The target is the sulfur carrier subunit of molybdopterin synthase from a Schekmanbacteria bacterium, and the binder is a 122-residue nanobody.

Target sequence: MTLKILYFAAIREKLGKKSEEITAREGETVGDLMKRLSEKYEIVAQMEKTLMVAVNKEYRDNSYLLKDGDEVALIPPVSGGQ

Starting nanobody: QVQLVESGGGLVQAGGSLRLSCAASGRTDSILAYGWFRQAPGKERDIVAAIDVEDDGAYYADSVKGRFTISRDNAKNTVYLQMNSLKPEDTAVYYCNAEFKDYRTGEYLYSWGQGTQVTVSS

Modelled complex:
């Protein structure tokens, strides 16, 4: 299946690209995808515990099952200390 | 560096609408994204919506999608949250947030506003 990854804010700025298409296996979850992207990009790895993920413009957790054509946005954390 | 001031909160009946505003000042040219968060008493602060300044791409929590709209006015350095079809469950302090790049260090940092109370009565 094919996914469109969108890089938000700091991730977009650091990577120098806004989007990327990737091939994913059937049955891949948000958590599985995040692990692969963390292995590929240091900025994603640095933010892994705090990144938020939106699938088709709705925030989802790591257990969410991805489908062919899903649009997955990686959104840097805004939930640091108060 | 970056300062944020929220406004527009208040008391509203269920089914009503409010528009929150968040005015940014300081090094606003370094801002990469804005977000709205909310915190109900005794609960953790939750993401409500976020917008990327590059393309105004907007993202929403499942609980508010279809009812809330995040937008911004570049000329005024202001981000908005239009809240429609309000429910008592939307009662919370709403916080504006901005992610920005520190021009001296290259670090990605963020600022929070002080919050604005929204109370939805049944």
């Amino acid at each position: 299946m094919t996914l469109k990854i969108l890089y938000f804010a700091a991730i977009r700025e650091k990577l120098g690209k806004k989007s990327e298409e990737i091939t994913a296996r059937e049955g891949e979850t948000v958590g599985d995808l995040m692990k692969r992207l963390s292995e590929k990009y240091e900025i994603v790895a640095q933010m892994e515990k705090t990144l938020m993920v939106a699938v088709n413009k709705e925030y989802r957790d790591n257990s969410y099952l991805l489908k062919d054509g899903d649009e997955v946005a990686l959104i840097p954390p805004v939930s640091g200390g108060q | 560096q970056v300062q944020l001031v929220e406004s527009g909160g208040g008391l509203v009946q269920a089914g009503g609408s409010l528009r929150l505003s968040c005015a940014a000042s300081g090094r606003t040219d370094s801002i990469l994204a804005y977000g709205w968060f909310r915190q109900a008493p005794g609960k953790e602060r939750d993401i409500v919506a976020a917008i990327d300044v590059e393309d105004d791409g907007a993202y929403y929590a499942d609980s508010v999608k279809g009812r809330f709209t995040i937008s911004r006015d570049n000329a005024k350095n202001t981000v908005y949250l239009q809240m429609n079809s309000l429910k008592p469950e939307d009662t919370a302090v709403y916080y504006c947030n901005a992610e920005f790049k520190d021009y001296r260090t290259g670090e990605y940092l963020y600022s929070w506003g002080q919050g604005t109370q929204v109370t939805v009565s049944s």

The site combines a helix (Ala10, Arg12, Glu13, Lys14), strand residues (Leu6, Tyr7, Met52, Ala54, Ile75) and loops that include Phe8, Lys18, Lys57 to Tyr59, and Val78. All structures and binding effects described here are computed, not measured. Nanobody numbering is sequential, and every substitution is in the binder. Each variant is built on and compared with the working design, the best so far.

## Variant 1: I51R, N97Q, Y108R

Together, I51R, N97Q and Y108R give a predicted loss. In the starting design, Ile51 in CDR2 grazes target Phe8, while in CDR3 Asn97 meets target Val78 and Tyr108 hydrogen-bonds to target Glu13. The variant has no reliable pose, so its contacts cannot explain the result.

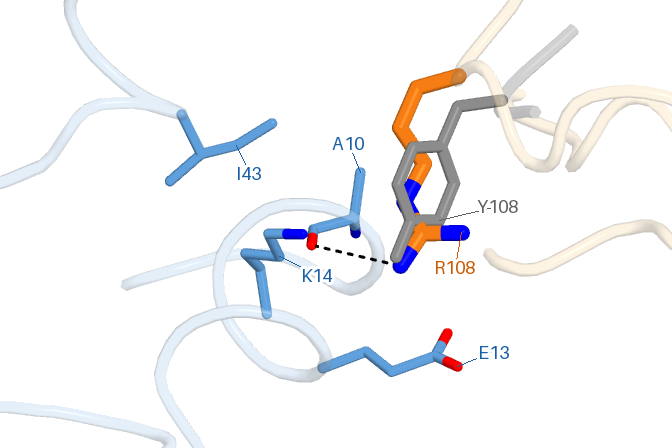
Y108R near target Ala10, Glu13 and Lys14, with the old side chain gray, the new one orange and the target blue. The close-ups each come from a single predicted structure, whose polar contacts are dashed; the description keeps to bonds found in a majority of the models.

## Variant 2: A58I, Y59M, Y110H

With A58I, Y59M and Y110H, the modelled interaction gets stronger. In CDR2, Ile58 rests against target Lys57, which alanine hardly reached. Met59 keeps target Ala54, Tyr59 and Ile75 but gives up the tyrosine's contacts with Phe8, Lys57 and Ala73. In CDR3, His110 meets target Val78 instead of Gly80. Better nonpolar fit may outweigh the lost salt bridge from binder Lys101 to target Glu13. All three substitutions enter the working design.

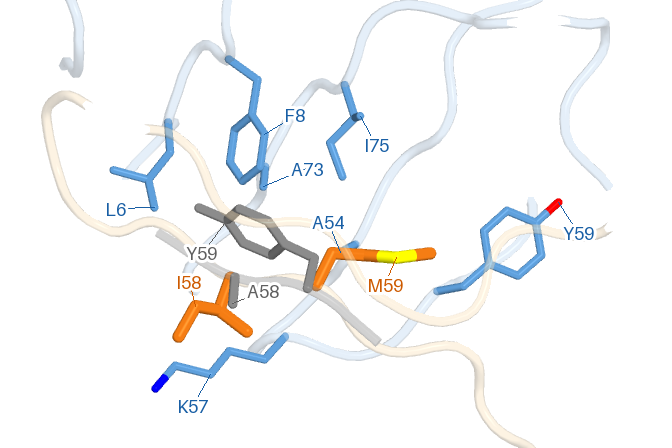
Y59M and A58I with target Phe8, Ala54, Lys57, Tyr59 and Ile75.

## Variant 3: D52L, H110W

Combining D52L and H110W is predicted to be very harmful, and no dependable pose emerges. Binder Asp52 in CDR2 had touched target Phe8, hydrogen-bonded to the Ala9 backbone and formed a salt bridge with Arg12. Leucine can make neither polar interaction, although the bulkier Trp110 near target Val78 may also contribute.

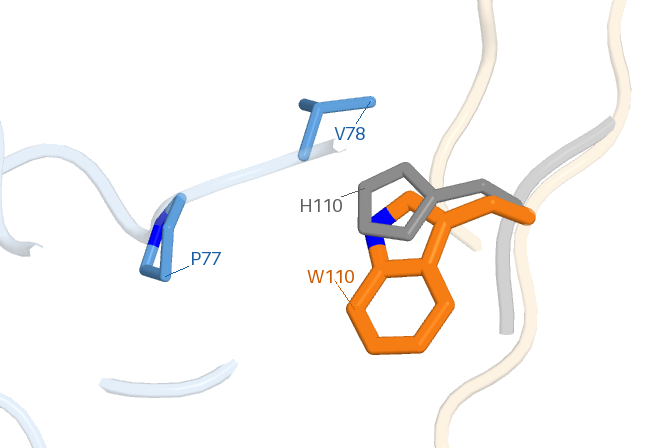
H110W, overlaid on the earlier design's pose, beside target Pro77 and Val78.

## Variant 4: D52G, Y108H

D52G with Y108H produces a large predicted loss. Glycine removes the carboxylate that paired with target Arg12, and histidine shrinks the ring lying along target Ala10, Glu13 and Lys14. The binder's placement becomes uncertain, and either change could be responsible.

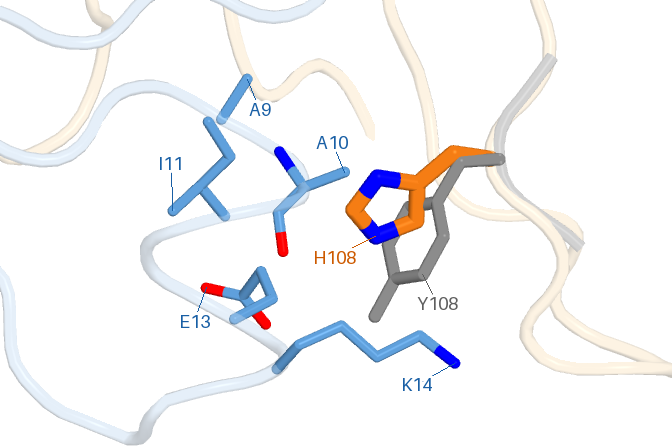
Y108H, overlaid on the earlier design's pose, near target Ala10, Glu13 and Lys14.

## Variant 5: D55N

D55N alone brings a large predicted gain. Asp55 in CDR2 had formed a salt bridge with target Lys18. Asn55 instead hydrogen-bonds to the backbone of target Tyr7 and Lys18 and lies against Leu6 and Lys18. An amide can donate hydrogen bonds where a carboxylate cannot, which probably suits this stretch of backbone. Binder Glu99 also reaches target Ala9. The working design now includes Asn55.

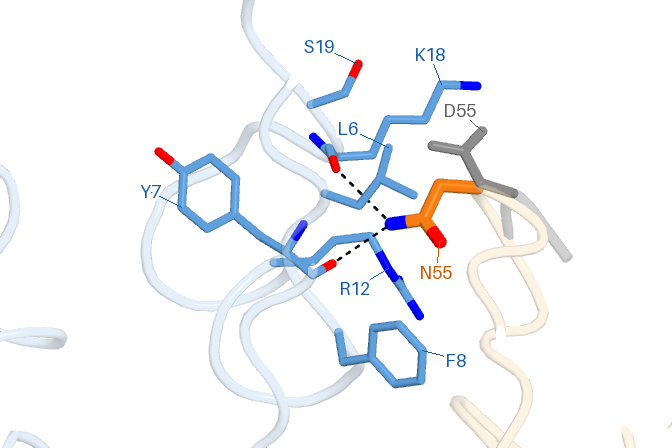
D55N among target Leu6, Tyr7, Phe8 and Lys18.

## Variant 6: L32M, E54Q

The modelled interaction gets weaker with L32M and E54Q. Met32 in CDR1 reproduces the leucine's contacts with target Ala9, Arg12 and Glu13, and Gln54 in CDR2 adds a hydrogen bond to Arg12. These contacts do not explain the decline.

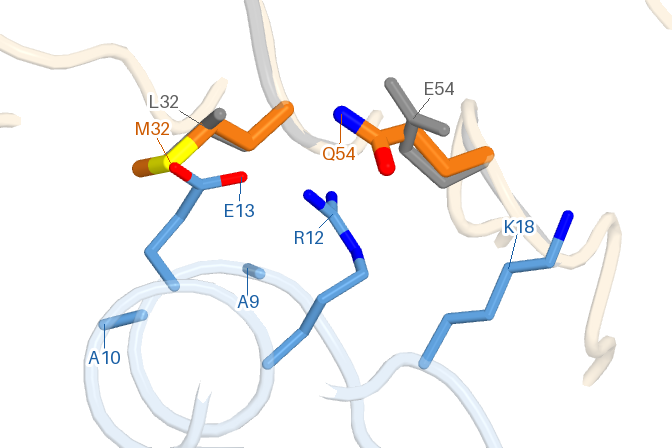
L32M and E54Q near target Ala9, Arg12 and Glu13.

## Variant 7: A50F, G57K, Y108I

A50F, G57K and Y108I together are predicted to be very harmful. Binder Ala50 and Gly57, both in CDR2, had only skimmed target Phe8, and Tyr108 had covered part of the target helix. Crowding near Phe8 or removal of the ring could matter, but no trustworthy pose is available to decide.

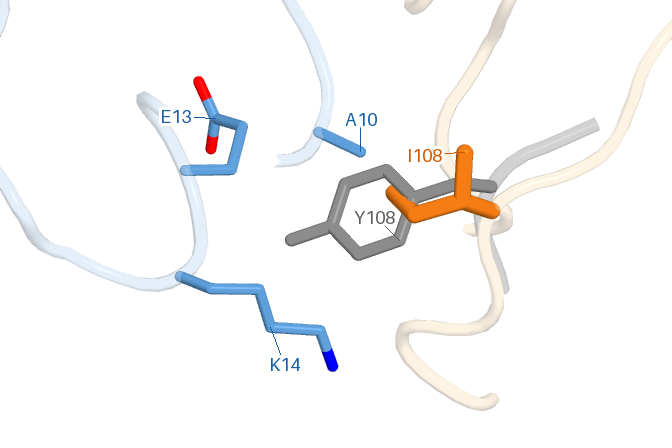
Y108I beside target Ala10, Glu13 and Lys14.

## Variant 8: N55D, M59Y

Reverting two positions with N55D and M59Y causes a large predicted loss. Asp55 loses the backbone hydrogen bonds and only brushes target Lys18. Binder Tyr59 regains target Phe8, Lys57 and Ala73, while binder Ile58 leaves Lys57. The decline is consistent with the earlier benefit of Asn55, although the tyrosine may share in it.

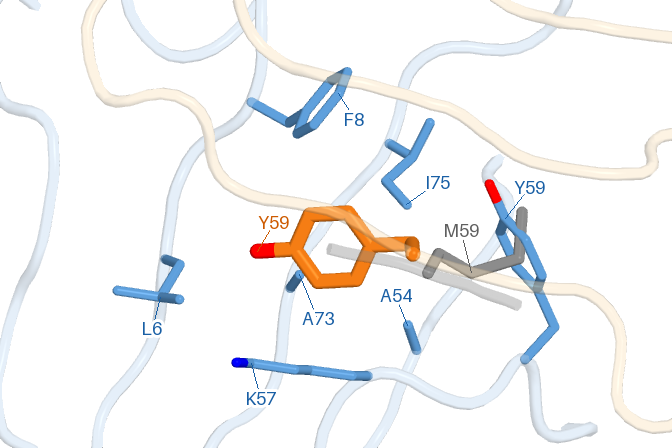
M59Y with target Phe8, Ala54, Lys57, Tyr59 and Ile75.

## Variant 9: G57E

On its own, G57E makes the modelled interaction much weaker. The glutamate presses against target Leu6 and Phe8, which glycine scarcely touched, and brings its charge close to target Glu71. Binder Asn55 loses both backbone hydrogen bonds and its Leu6 contact. Added bulk and charge repulsion plausibly disturb the loop.

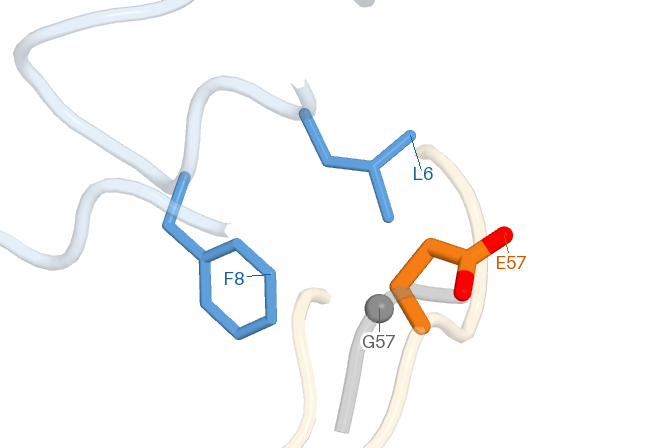
G57E beside target Leu6 and Phe8.

## Variant 10: G57F, H110K

A large predicted loss follows G57F and H110K, with no well-defined pose. Lysine replaces the ring that met target Val78, and phenylalanine adds bulk near target Leu6 and Phe8. Together with G57E, this suggests limited room at binder position 57, though Lys110 cannot be ruled out as a cause.

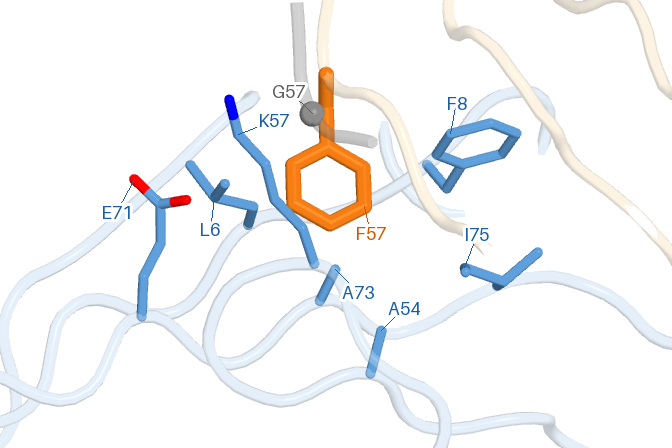
G57F near target Leu6, Phe8, Lys57 and Ile75.

## Variant 11: A50F

Tested singly, A50F is predicted to be very harmful. Where alanine grazed target Phe8, the new ring reaches Met52, Ile75 and Val78. However, binder Asn55 loses its hydrogen bond to the target Lys18 backbone, and binder Glu99 leaves target Ala9. The ring appears to win hydrophobic contact at the expense of fit elsewhere.

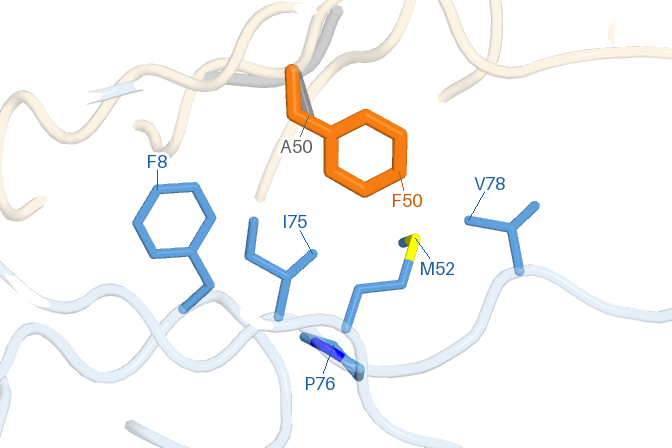
A50F among target Phe8, Met52, Ile75 and Val78.

## Variant 12: Y108F

Y108F is predicted to be harmless, with no clear benefit. Phenylalanine keeps the tyrosine's contacts with target Ala10, Glu13 and Lys14, suggesting that the hydroxyl is dispensable. The working design retains Tyr108.

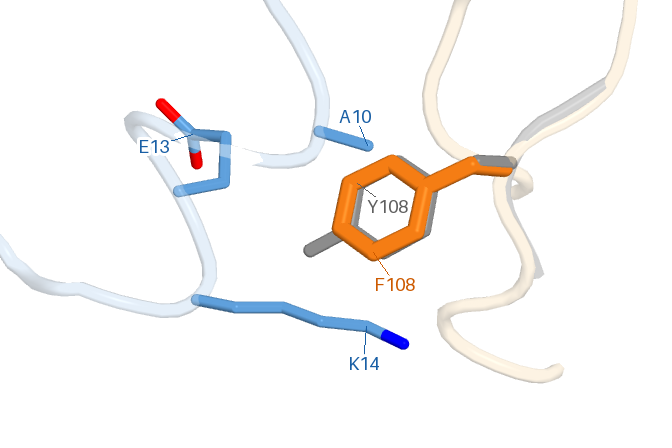
Y108F against target Ala10, Glu13 and Lys14.

## Variant 13: V53L, E54G

The CDR2 pair V53L and E54G yields a predicted gain. Leu53, like the valine, has only marginal contact with target Arg12, and Gly54 gives up the glutamate's closer contact with it. The contacts offer no explanation, although glycine might ease the loop's turn. Both substitutions join the working design.

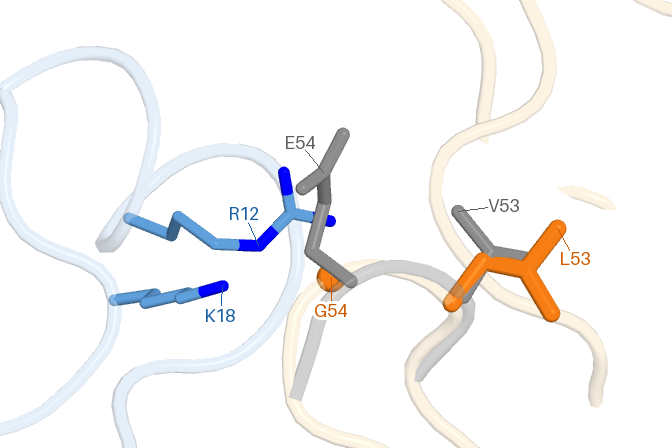
E54G and V53L near target Arg12 and Lys18.

## Variant 14: M59I

M59I makes the modelled interaction weaker. Isoleucine keeps target Ala54, Tyr59 and Ile75 and adds Lys57, but binder Tyr60 loses its backbone hydrogen bond to target Tyr59. Framework Ile47 also shifts from target Met52 to Tyr59. The branched side chain may fit less easily than flexible methionine.

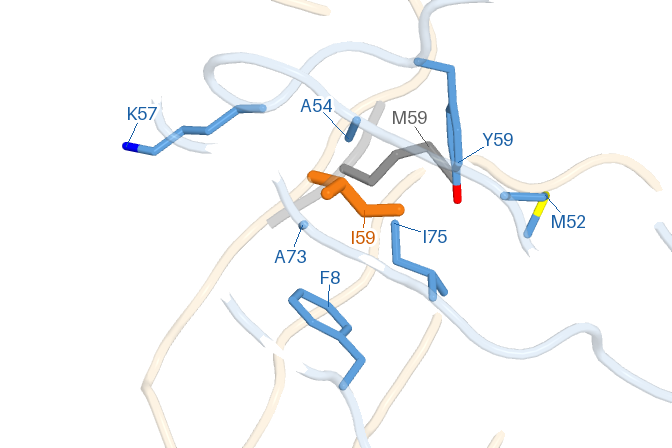
M59I with target Ala54, Lys57, Tyr59 and Ile75.

## Variant 15: E99M, E107T

In CDR3, E99M and E107T are predicted to be harmful. Met99 keeps target Ala9 and reaches Pro76 but loses the glutamate's hydrogen bond to the Ala10 backbone. Binder position 107 makes no stable contact in either form. The missing hydrogen bond is a plausible cause, even though binder Lys101 recovers its salt bridge with target Glu13.

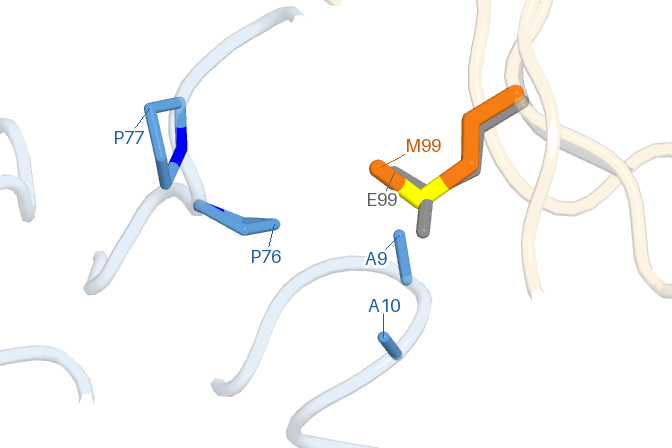
E99M near target Ala9, Ala10 and Pro76.

## Variant 16: N55D

N55D by itself gives a large predicted loss. Aspartate contacts target Leu6 and Lys18 and hydrogen-bonds to Ser19, but the bonds to the Tyr7 and Lys18 backbone disappear. This mirrors variant 5 and supports the inference that the amide matters.

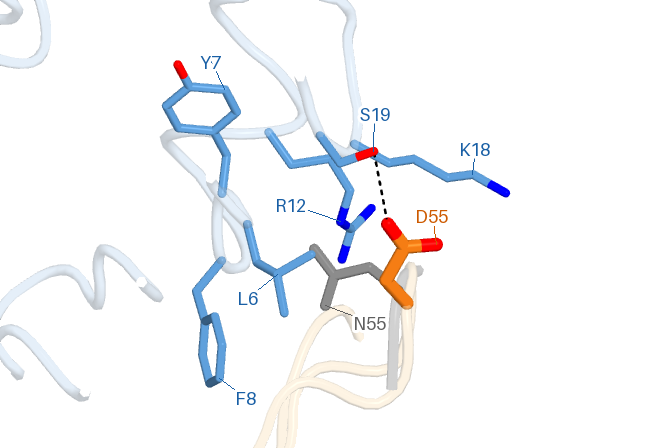
N55D among target Leu6, Tyr7, Lys18 and Ser19.

## Variant 17: G57A, I58A, M59Y

With G57A, I58A and M59Y, the modelled interaction gets much weaker. Binder Ala57 meets target Phe8, while Ala58 loses most of its contact with target Lys57. Binder Tyr59 gains target Phe8 and Lys57 but no longer touches target Tyr59. Crowding around Phe8 is possible, though the three effects cannot be separated.

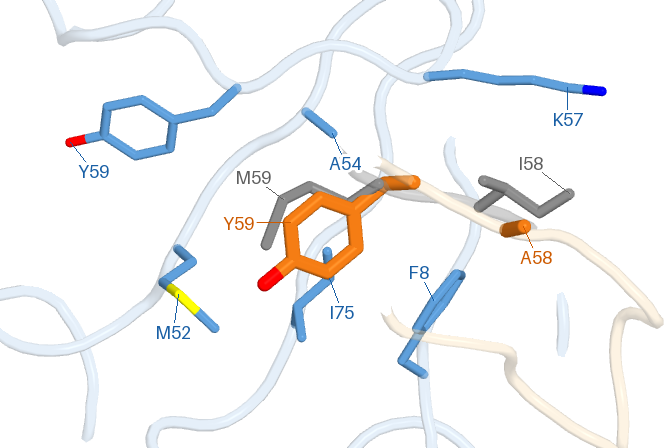
M59Y and I58A with target Phe8, Ala54, Lys57 and Tyr59.

## Final design and target preferences

Variant 13 is the best design overall. It carries V53L, E54G, D55N, A58I, Y59M and Y110H, and shows a large predicted gain over the start, with a confidently modelled interface.

Final sequence: QVQLVESGGGLVQAGGSLRLSCAASGRTDSILAYGWFRQAPGKERDIVAAIDLGNDGIMYADSVKGRFTISRDNAKNTVYLQMNSLKPEDTAVYYCNAEFKDYRTGEYLHSWGQGTQVTVSS

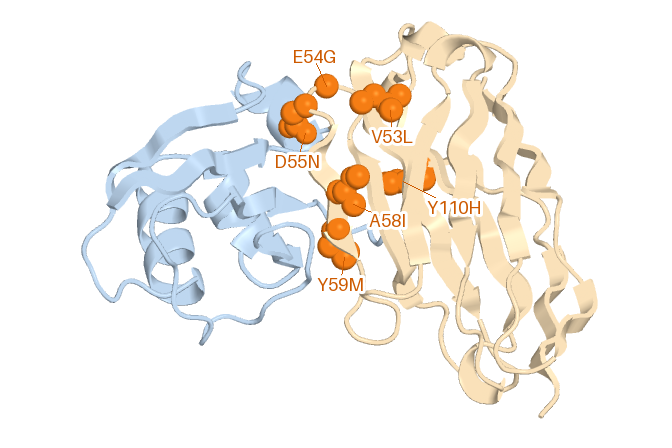
The final complex, with the target pale blue, the binder pale orange and side chains that differ from the start as orange spheres.

The predictions favor a CDR2 that hydrogen-bonds to the target's backbone. The clearest preference is for asparagine over aspartate at binder position 55, facing target Tyr7 and Lys18. Binder Asp52 engages target Ala9 and Arg12, and binder Glu99 bonds to the Ala10 backbone. Both appear worth keeping, although neither was changed alone.

Around these polar contacts, the models favor well-fitted nonpolar and ring side chains. Binder Met59 covers target Ala54, Tyr59 and Ile75, and binder Ile58 meets target Lys57, while binder Tyr60 pairs with the neighboring backbone. Binder Leu32 and either tyrosine or phenylalanine at position 108 lie along the target helix. Binder Phe37, His110 and Trp112 surround target Val78.

The predictions also favor keeping binder Ala50 and Gly57 small near target Phe8. They argue against bulk at those positions, negative charge near target Glu71, isoleucine at binder position 59, and extra side-chain contact that costs a backbone hydrogen bond.